The target was a polymerase nucleotidyl transferase domain-containing protein from Rickettsia.

Target sequence: MKTTLPECSLKIQAKLNFIVQQILDIAQDKIAMIILYGSFARGDWVRDLPNGYHSDTDILIILKKGQYKGYATLRLEDKIYKRLEKKGVINPKQIIPYDSLISIILESIDEVNRQLEKGRYFFTNIKKEGILYI

Starting binder sequence: MDVFDIIRRAKSRSATERLERLIRLFPRYAKYYHGSSGSSGDDRRARRRLYEILFALKALIYQADEPTAQAAKRLRRAVRRALRASQ

Predicted starting complex, target first:
């Protein structure tokens, strides 16, 4: 797991720090890890507005053992998305607003460990390429 | 039915077909979701079904190939937008 953005992704650092702070304000006591993954973590992101391509900002939130399962995780996701919308990070009028494409996934640490034990590429790639924020 | 059809039918239960089913289900449940604070049983059931779609899409994101996972992410954003816009 890495701790610093690649040079080409540094432009989103301030937005990421703000997003992480908003998430912590909501649920710090329930969160084990916050990880940036995907193209911004790898440094191969795309912003090709004339051709309609723009990479997501992909965030995985791992919850502490015994916290939130099932639909409770989705209610927490809703709360986070609403907070980011209220703070102006997500624009509700823009389905493809190129700087507000944010994908948040909440998952329990037990499920993450289970998927890693199965060798599931989604999680093993995050372990290799992800950037840890907490 | 020839061998080619048999192979095609087996593949139709793929991650792509599961995604296509969720794409069709989303507008049906969104139609009944009005974003009330859970004051009607129909509204609460529609919210629950939308959450079930979100869980199914999460599983696709973990398991499917890159094009299917990206399409699942796009649908997930649309479902989330519907949940917020009705509030």
């Amino acid at each position: 797991m890495k701790t610093t953005l690649p040079e080409c992704s540094l432009k989103i650092q301030a937005k990421l720090n703000f997003i992480v702070q908003q998430i912590l304000d909501i649920a710090q006591d329930k969160i084990a890890m916050i990880i940036l993954y995907g193209s911004f973590a790898r440094g191969d992101w795309v912003r090709d507005l004339p051709n309609g391509y723009h990479s997501d900002t992909d965030i995985l939130i791992i919850l502490k053992k015994g916290q939130y399962k099932g639909y409770a995780t989705l209610r927490l996701e809703d709360k986070i998305y609403k907070r980011l919308e209220k703070k102006g990070v997500i624009n509700p009028k823009q389905i493809i607003p190129y700087d507000s494409l944010i994908s948040i996934i909440l998952e329990s640490i037990d499920e993450v460990n289970r998927q890693l034990e199965k060798g599931r590429y989604f999680f093993t790639n995050i372990k290799k390429e992800g950037i840890l924020y907490i | 039915m020839d061998v080619f059809d048999i192979i095609r039918r087996a593949k139709s239960r793929s991650a792509t077909e599961r995604l296509e089913r969720l794409i069709r289900l989303f507008p049906r449940y969104a139609k009944y979701y009005h974003g009330s604070s859970g004051s009607s049983g129909d509204d609460r059931r529609a919210r629950r079904r939308l959450y079930e779609i979100l869980f199914a899409l999460k599983a696709l994101i973990y398991q499917a190939d890159e094009p299917t996972a990206q399409a699942a992410k796009r649908l997930r954003r649309a479902v989330r937008r519907a949940l917020r816009a009705s509030q």

Nothing was tested in the laboratory: all structures and all effects on binding are computed predictions.

## Variant 1: Y51F, R80K, L83I

With Y51F, R80K and L83I, the binder scored below the starting design, the first baseline. Phe51 still lay against the target's Tyr71 and Leu74, but lost Arg75 and, lacking a hydroxyl, the hydrogen bond to Asp78. Lys80 kept a salt bridge to target Glu77 but not to Asp78, and Ile83 made no lasting contact. The shared loss of Asp78 may explain the decline.

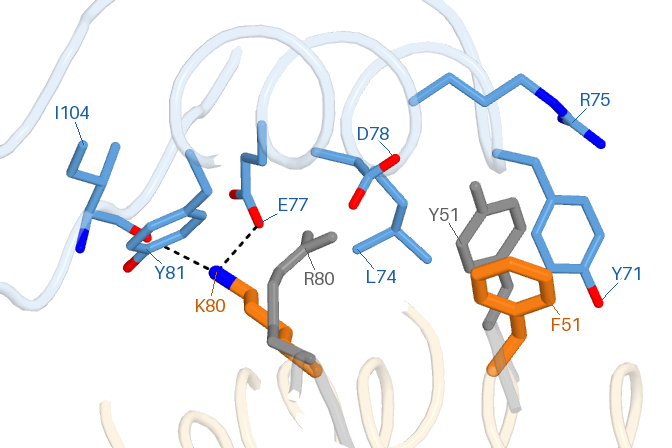
R80K and Y51F near target Tyr71, Leu74, Glu77 and Asp78, with old side chains in gray, new ones in orange and target residues in blue. In every panel, a dashed line is a polar contact in that particular model; the discussion ignores those that don't recur across predictions.

## Variant 2: K58R, Q63M

The pair K58R and Q63M was predicted to be neutral, and the baseline stayed. Arg58 preserved the lysine's contacts with the target's Ile105, Leu106 backbone and Glu107, adding a hydrogen bond to Thr73 and a salt bridge to Glu77. Met63 touched target Arg120 as glutamine had. The binder's Arg76, however, lost its hydrogen bond to the target's Ile104 backbone, perhaps offsetting the gains.

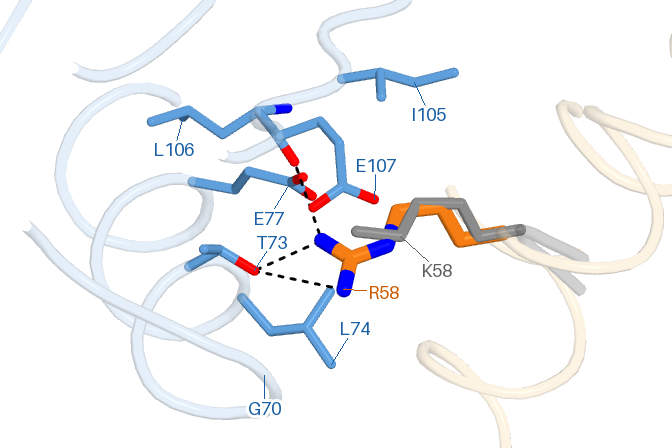
K58R among target Thr73, Glu77, Ile105, Leu106 and Glu107.

## Variant 3: Y62S, R84H

Computed binding went down with Y62S and R84H. In the binder's second helix, Tyr62 had covered target Ile105, Phe122 and Phe123 while hydrogen-bonding to Glu107; the small serine reached only Phe122. In the third helix, His84 gave up target Tyr81 and the salt bridge to Glu85, touching Lys82 instead. Either loss could have been responsible.

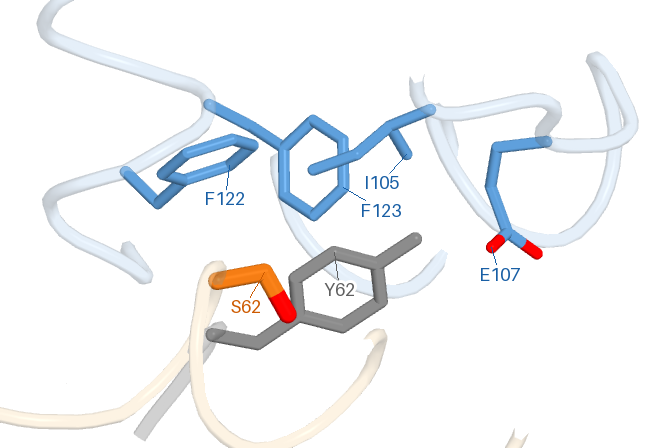
Y62S beside target Ile105, Glu107, Phe122 and Phe123.

## Variant 4: R48W, I61L, Y62R

The predicted effect of R48W, I61L and Y62R was negative. Trp48 settled against target Tyr71, which the arginine had only grazed. Arg62 formed salt bridges to target Glu107 and Glu111 and retained Phe122 and Phe123, but left Ile105, while Leu61 held Ile105 and left Phe122. The new charge pairs apparently did not make up for thinner coverage of this hydrophobic patch.

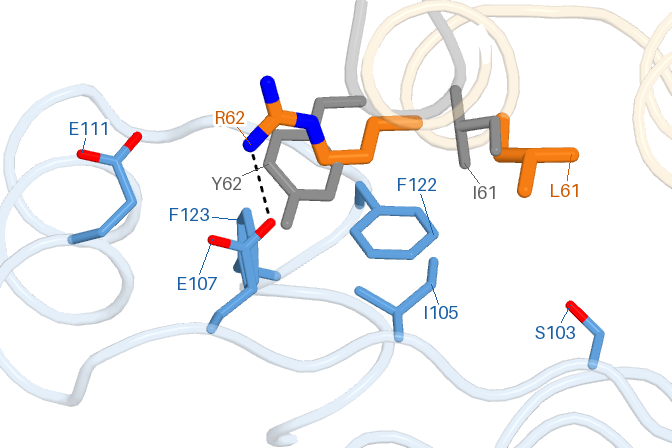
Y62R and I61L with target Ile105, Glu107, Glu111, Phe122 and Phe123.

## Variant 5: Y62R, R80N

Combining Y62R with R80N was predicted to be strongly deleterious. Arg62 again traded target Ile105 for salt bridges, and the binder's Ile61 lost target Phe122. The short, uncharged Asn80 hardly reached target Glu77 and Tyr81 and could not replace the arginine's salt bridges to Glu77 and Asp78. Weakening two helices' contacts at once probably accounted for the size of the drop.

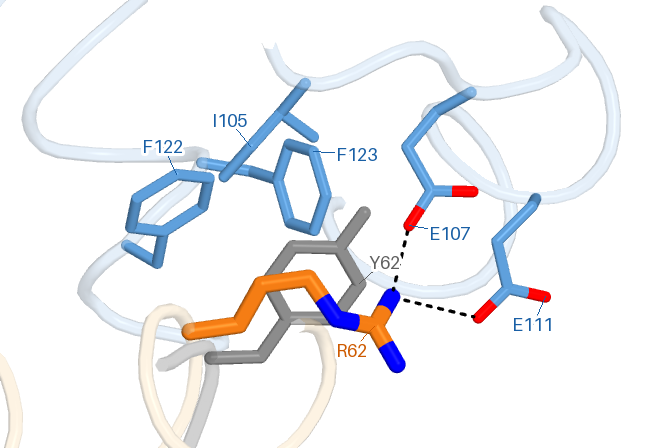
Y62R near target Ile105, Glu107, Glu111, Phe122 and Phe123.

## Variant 6: Y62F, R76W, R80L

The variant carrying Y62F, R76W and R80L scored below the baseline. Phe62 kept the tyrosine's packing but not its hydrogen bond to target Glu107. Trp76 exchanged a salt bridge to target Glu77 and a hydrogen bond to the Ile104 backbone for contacts with Ser103 and Ile105. Leu80 met target Tyr81 and Ser103, abandoning Glu77 and Asp78. Each replacement thus removed a polar partner from an acidic residue, a plausible cost.

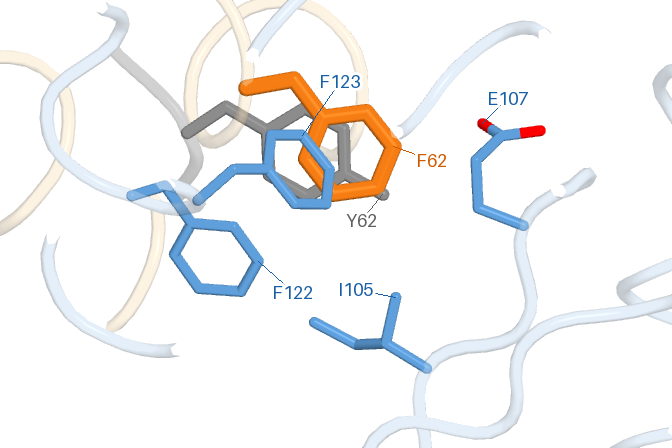
Y62F against target Ile105, Glu107, Phe122 and Phe123.

## Variant 7: A69S, K73L, R80W

Together, A69S, K73L and R80W were predicted to be beneficial, and this variant became the baseline. Trp80 lost the arginine's salt bridges, but spread across the target helix at Leu74, Glu77, Asp78 and Tyr81 and hydrogen-bonded to Glu77. An indole offers both a broad face and a hydrogen-bond donor, which may suit this mixed surface.

Ser69 gained contact with target Tyr121, whereas Leu73 surrendered a salt bridge to Asp58 and only brushed the target. The binder's Lys58 also picked up target Thr73 and Glu77. No single replacement could be given the credit.

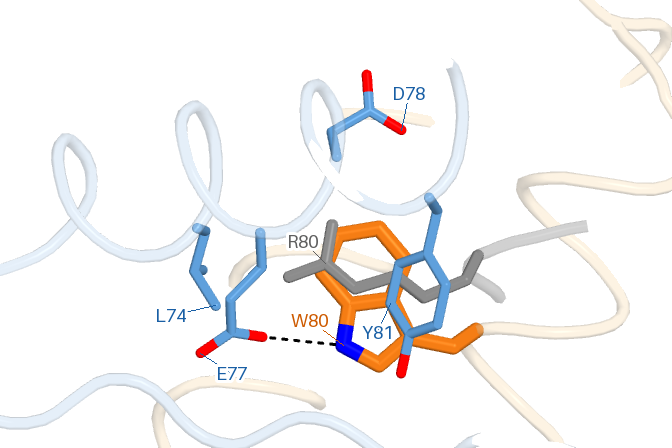
R80W alongside target Leu74, Glu77, Asp78 and Tyr81.

## Variant 8: F4L, L54T, I61E

Computed binding fell sharply with F4L, L54T and I61E. The model could not place this binder reliably, so its new contacts were unknown. In the baseline, Phe4 had rested on target Tyr71, Leu54 on Leu74, and Ile61 on Ile105 and Phe122. Shrinking the first two and putting a charge at the third probably disrupted hydrophobic packing, and may also have disturbed the binder's fold.

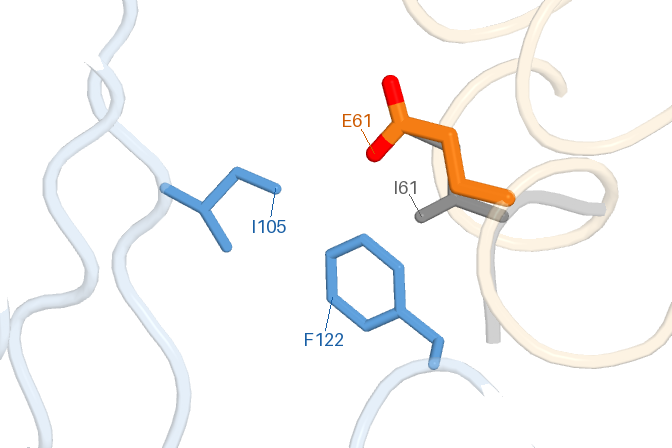
I61E with target Ile105 and Phe122.

## Variant 9: E66K, A85I

For E66K with A85I, the predicted effect was negative. Lys66 touched target Tyr121 just as glutamate had. Ala85 had fitted against the target loop at Pro92 and Lys93, but the bulkier isoleucine kept only Pro92. Nearby, the binder's Arg81 and Arg84 lost packing against target Pro92 and Glu85, respectively, suggesting that the branched side chain sat awkwardly there.

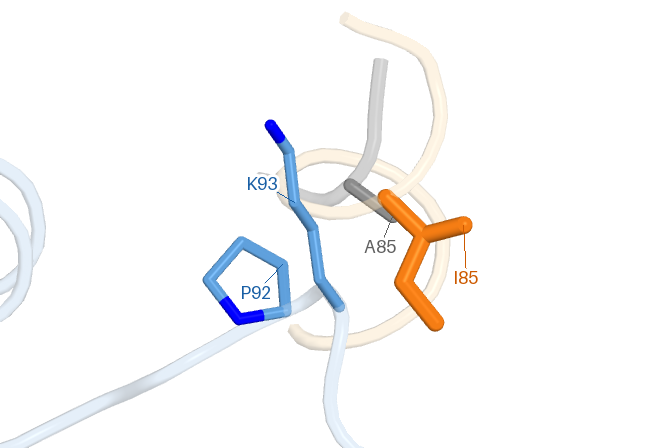
A85I next to target Pro92 and Lys93.

## Variant 10: K58R, I61S

K58R and I61S left computed binding about level, so the baseline was retained. Arg58 gained target Ile105 but lost the salt bridge to Glu77. Ser61 kept only faint contact with target Ile105 and Phe122, while the binder's Tyr62 regained Ile105. Neighbors may have compensated for the smaller side chain; in this setting, isoleucine at 61 was not essential.

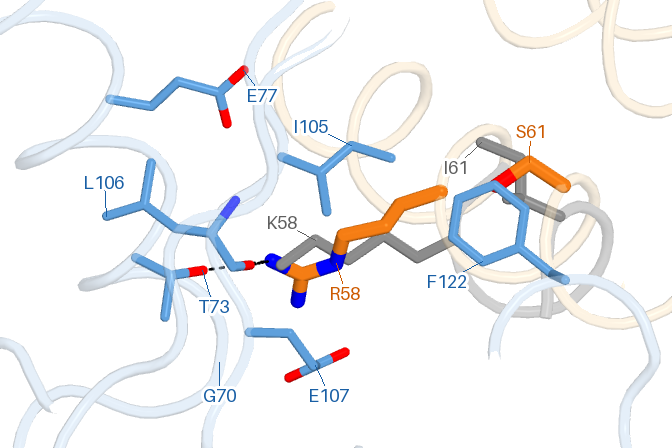
K58R and I61S near target Thr73, Glu77, Ile105, Glu107 and Phe122.

## Variant 11: F55L, R76Y

The F55L and R76Y variant scored above the baseline and replaced it. Phe55 had contacted only target Gly70, whereas the more flexible leucine also reached Tyr71 and Leu74. Tyr76 gave up the arginine's salt bridge to target Glu77 and its hydrogen bond to the Ile104 backbone, but hydrogen-bonded to Glu77 and laid its ring against Ile105. The binder's Tyr62 also gained target Ile105 and Glu111. Fuller hydrophobic coverage, with Glu77 still paired, was the likely benefit, although the two replacements were not separated.

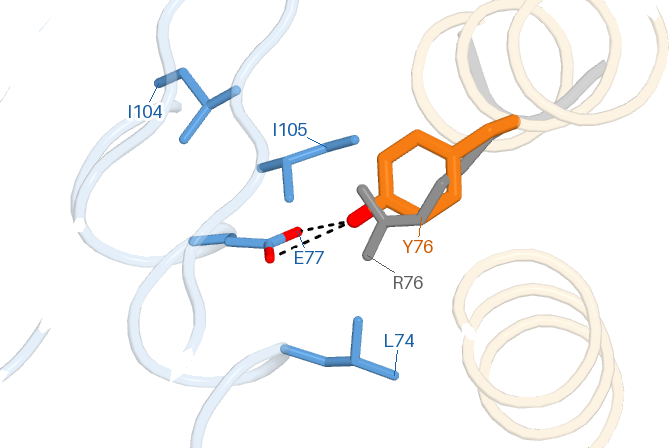
R76Y among target Leu74, Glu77, Ile104 and Ile105.

## Variant 12: E52V, I61L, Y76K

The combination of E52V, I61L and Y76K was predicted to be deleterious. Lys76 restored the arginine-like bonds to target Glu77 and the Ile104 backbone, at the expense of Ile105. Leu61 lost target Phe122, and Val52, like the glutamate, merely skimmed Tyr71. The binder's Arg47 also lost a salt bridge to target Asp78. The result was consistent with a preference for tyrosine at 76, without proving it.

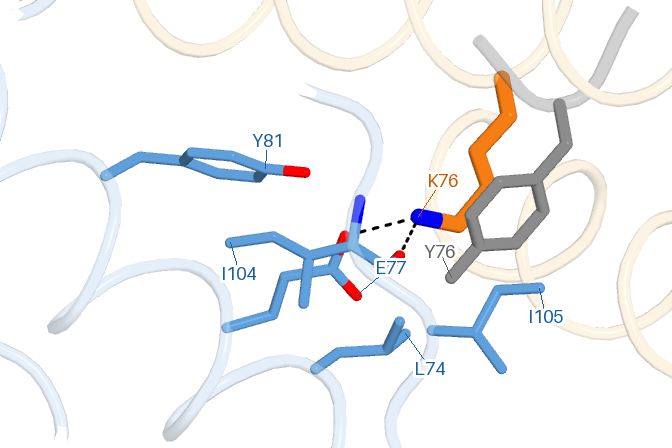
Y76K near target Glu77, Ile104 and Ile105.

## Variant 13: L55V, Y62Q, Q63L

Introducing L55V, Y62Q and Q63L lowered computed binding. The shorter Val55 no longer reached target Gly70. Gln62 kept the hydrogen bond to target Glu107 and contact with Phe123, but lost Ile105, Glu111, Gln115 and Phe122. Leu63 gained contact with target Gln115 and a backbone hydrogen bond to Arg120, evidently too little in return. Alongside the earlier Y62F variant, this suggested that both the ring and the hydroxyl of Tyr62 mattered.

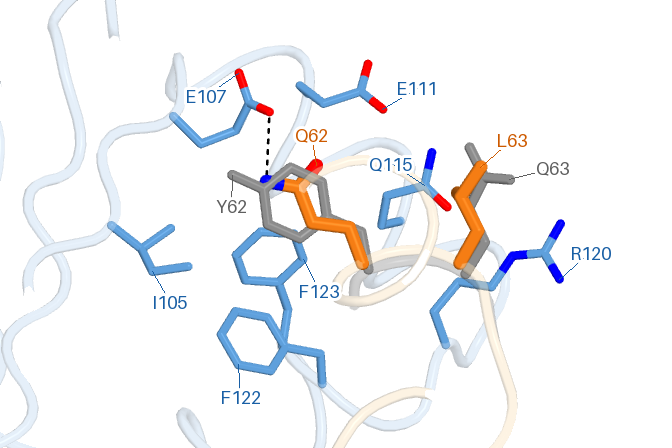
Y62Q and Q63L with target Ile105, Glu107, Gln115, Arg120, Phe122 and Phe123.

## Variant 14: P27A, E52D

The predicted effect of P27A and E52D was neutral, and neither was kept. Position 27, in the binder's first helix, had no persistent target contact as proline or alanine. Asp52 formed a hydrogen bond to target Tyr71, which glutamate had scarcely reached. Such a bond may gain little if it only replaces one to water.

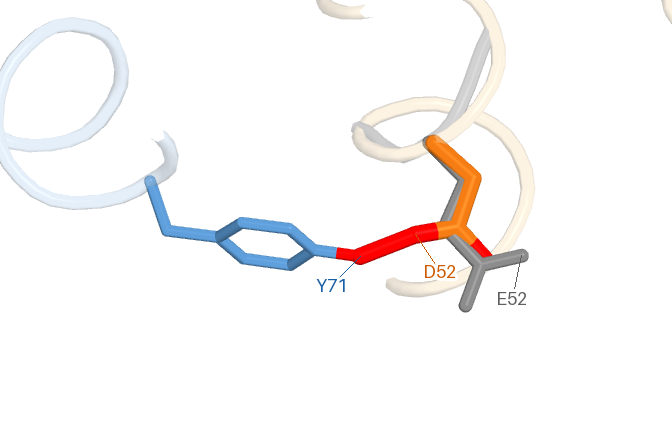
E52D beside target Tyr71.

## Variant 15: E52D, E66R

Paired with E66R, E52D scored about the same as the baseline, which stayed in place. Asp52 again hydrogen-bonded to target Tyr71, and Arg66 kept the glutamate's contact with target Tyr121. This tolerance of charge reversal hinted that A85I, more than E66K, had caused the decline in variant 9.

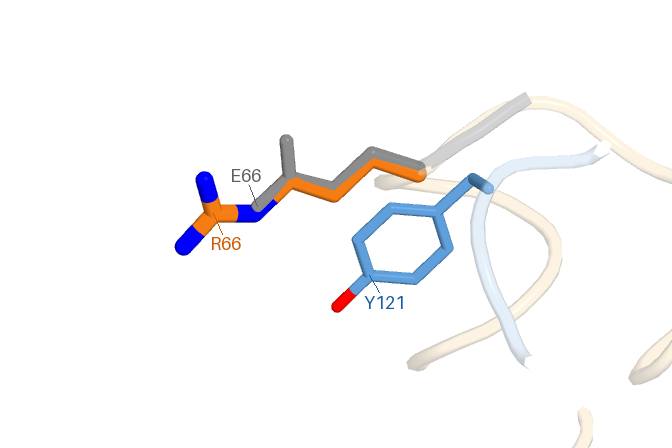
E66R next to target Tyr121.

## Variant 16: I61L, E66F, R77Y

I61L, E66F and R77Y together were predicted to be deleterious. This time Leu61 retained both target Ile105 and Phe122, and Phe66 preserved the contact with Tyr121. The clearest change was at binder position 77, where arginine had touched target Asp56 and formed a salt bridge to Asp58. Tyrosine lost both, hydrogen-bonding to Tyr37 and lying against Ser103 and Ile104. Removing a positive charge beside these aspartates may have been costly, as may the loss of the salt bridge from binder Lys58 to target Glu77.

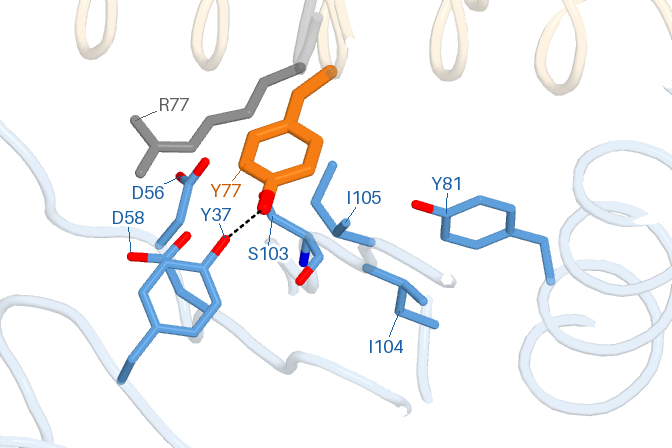
R77Y among target Tyr37, Asp56, Asp58, Ser103 and Ile104.

## The final design and the target's preferences

The best design was variant 11, carrying F55L, A69S, K73L, R76Y and R80W. It scored far above the starting design, and its interface was predicted with confidence.

Final binder sequence: MDVFDIIRRAKSRSATERLERLIRLFPRYAKYYHGSSGSSGDDRRARRRLYEILLALKALIYQADEPTSQAALRLYRAVWRALRASQ

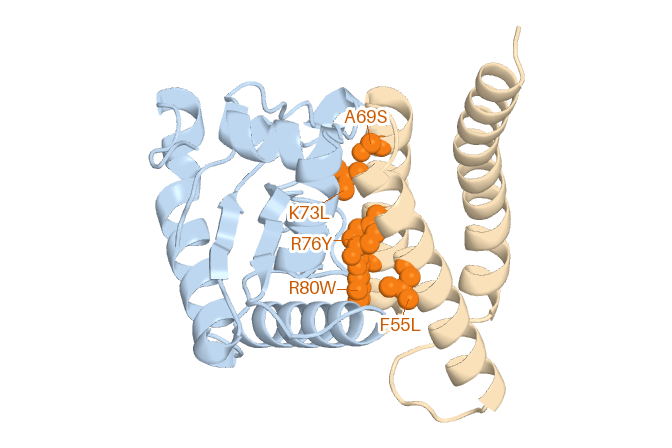
The final complex, with the target in pale blue, the binder in pale orange and side chains that differ from the start as orange spheres.

The predictions favored hydrophobic coverage of two target patches by the binder's second and third helices. Binder Tyr51, Leu54 and Leu55 covered the patch around target Tyr71 and Leu74, while Ile61, Tyr62 and Tyr76 covered the one formed by Ile105, Phe122 and Phe123. Where acidic residues bordered these patches, the favored side chains were aromatics that also donated a hydrogen bond: Tyr62 to target Glu107, and Tyr76 and Trp80 to target Glu77.

Positive charges completed the modelled interface. Binder position 58, as lysine or arginine, paired with target Glu107, Arg77 with Asp58, and Arg84 with Asp78 and Glu85. Binder positions 52 and 66 appeared comparatively tolerant.

Because replacements always came in groups, the cautions are inferences. The predictions disfavored replacing Tyr62, putting lysine, asparagine or leucine at 80, removing the charge at 77, adding bulk at 85, and stripping several hydrophobic contacts at once. An extra salt bridge or hydrogen bond did not reliably raise computed binding, especially when packing was lost in exchange.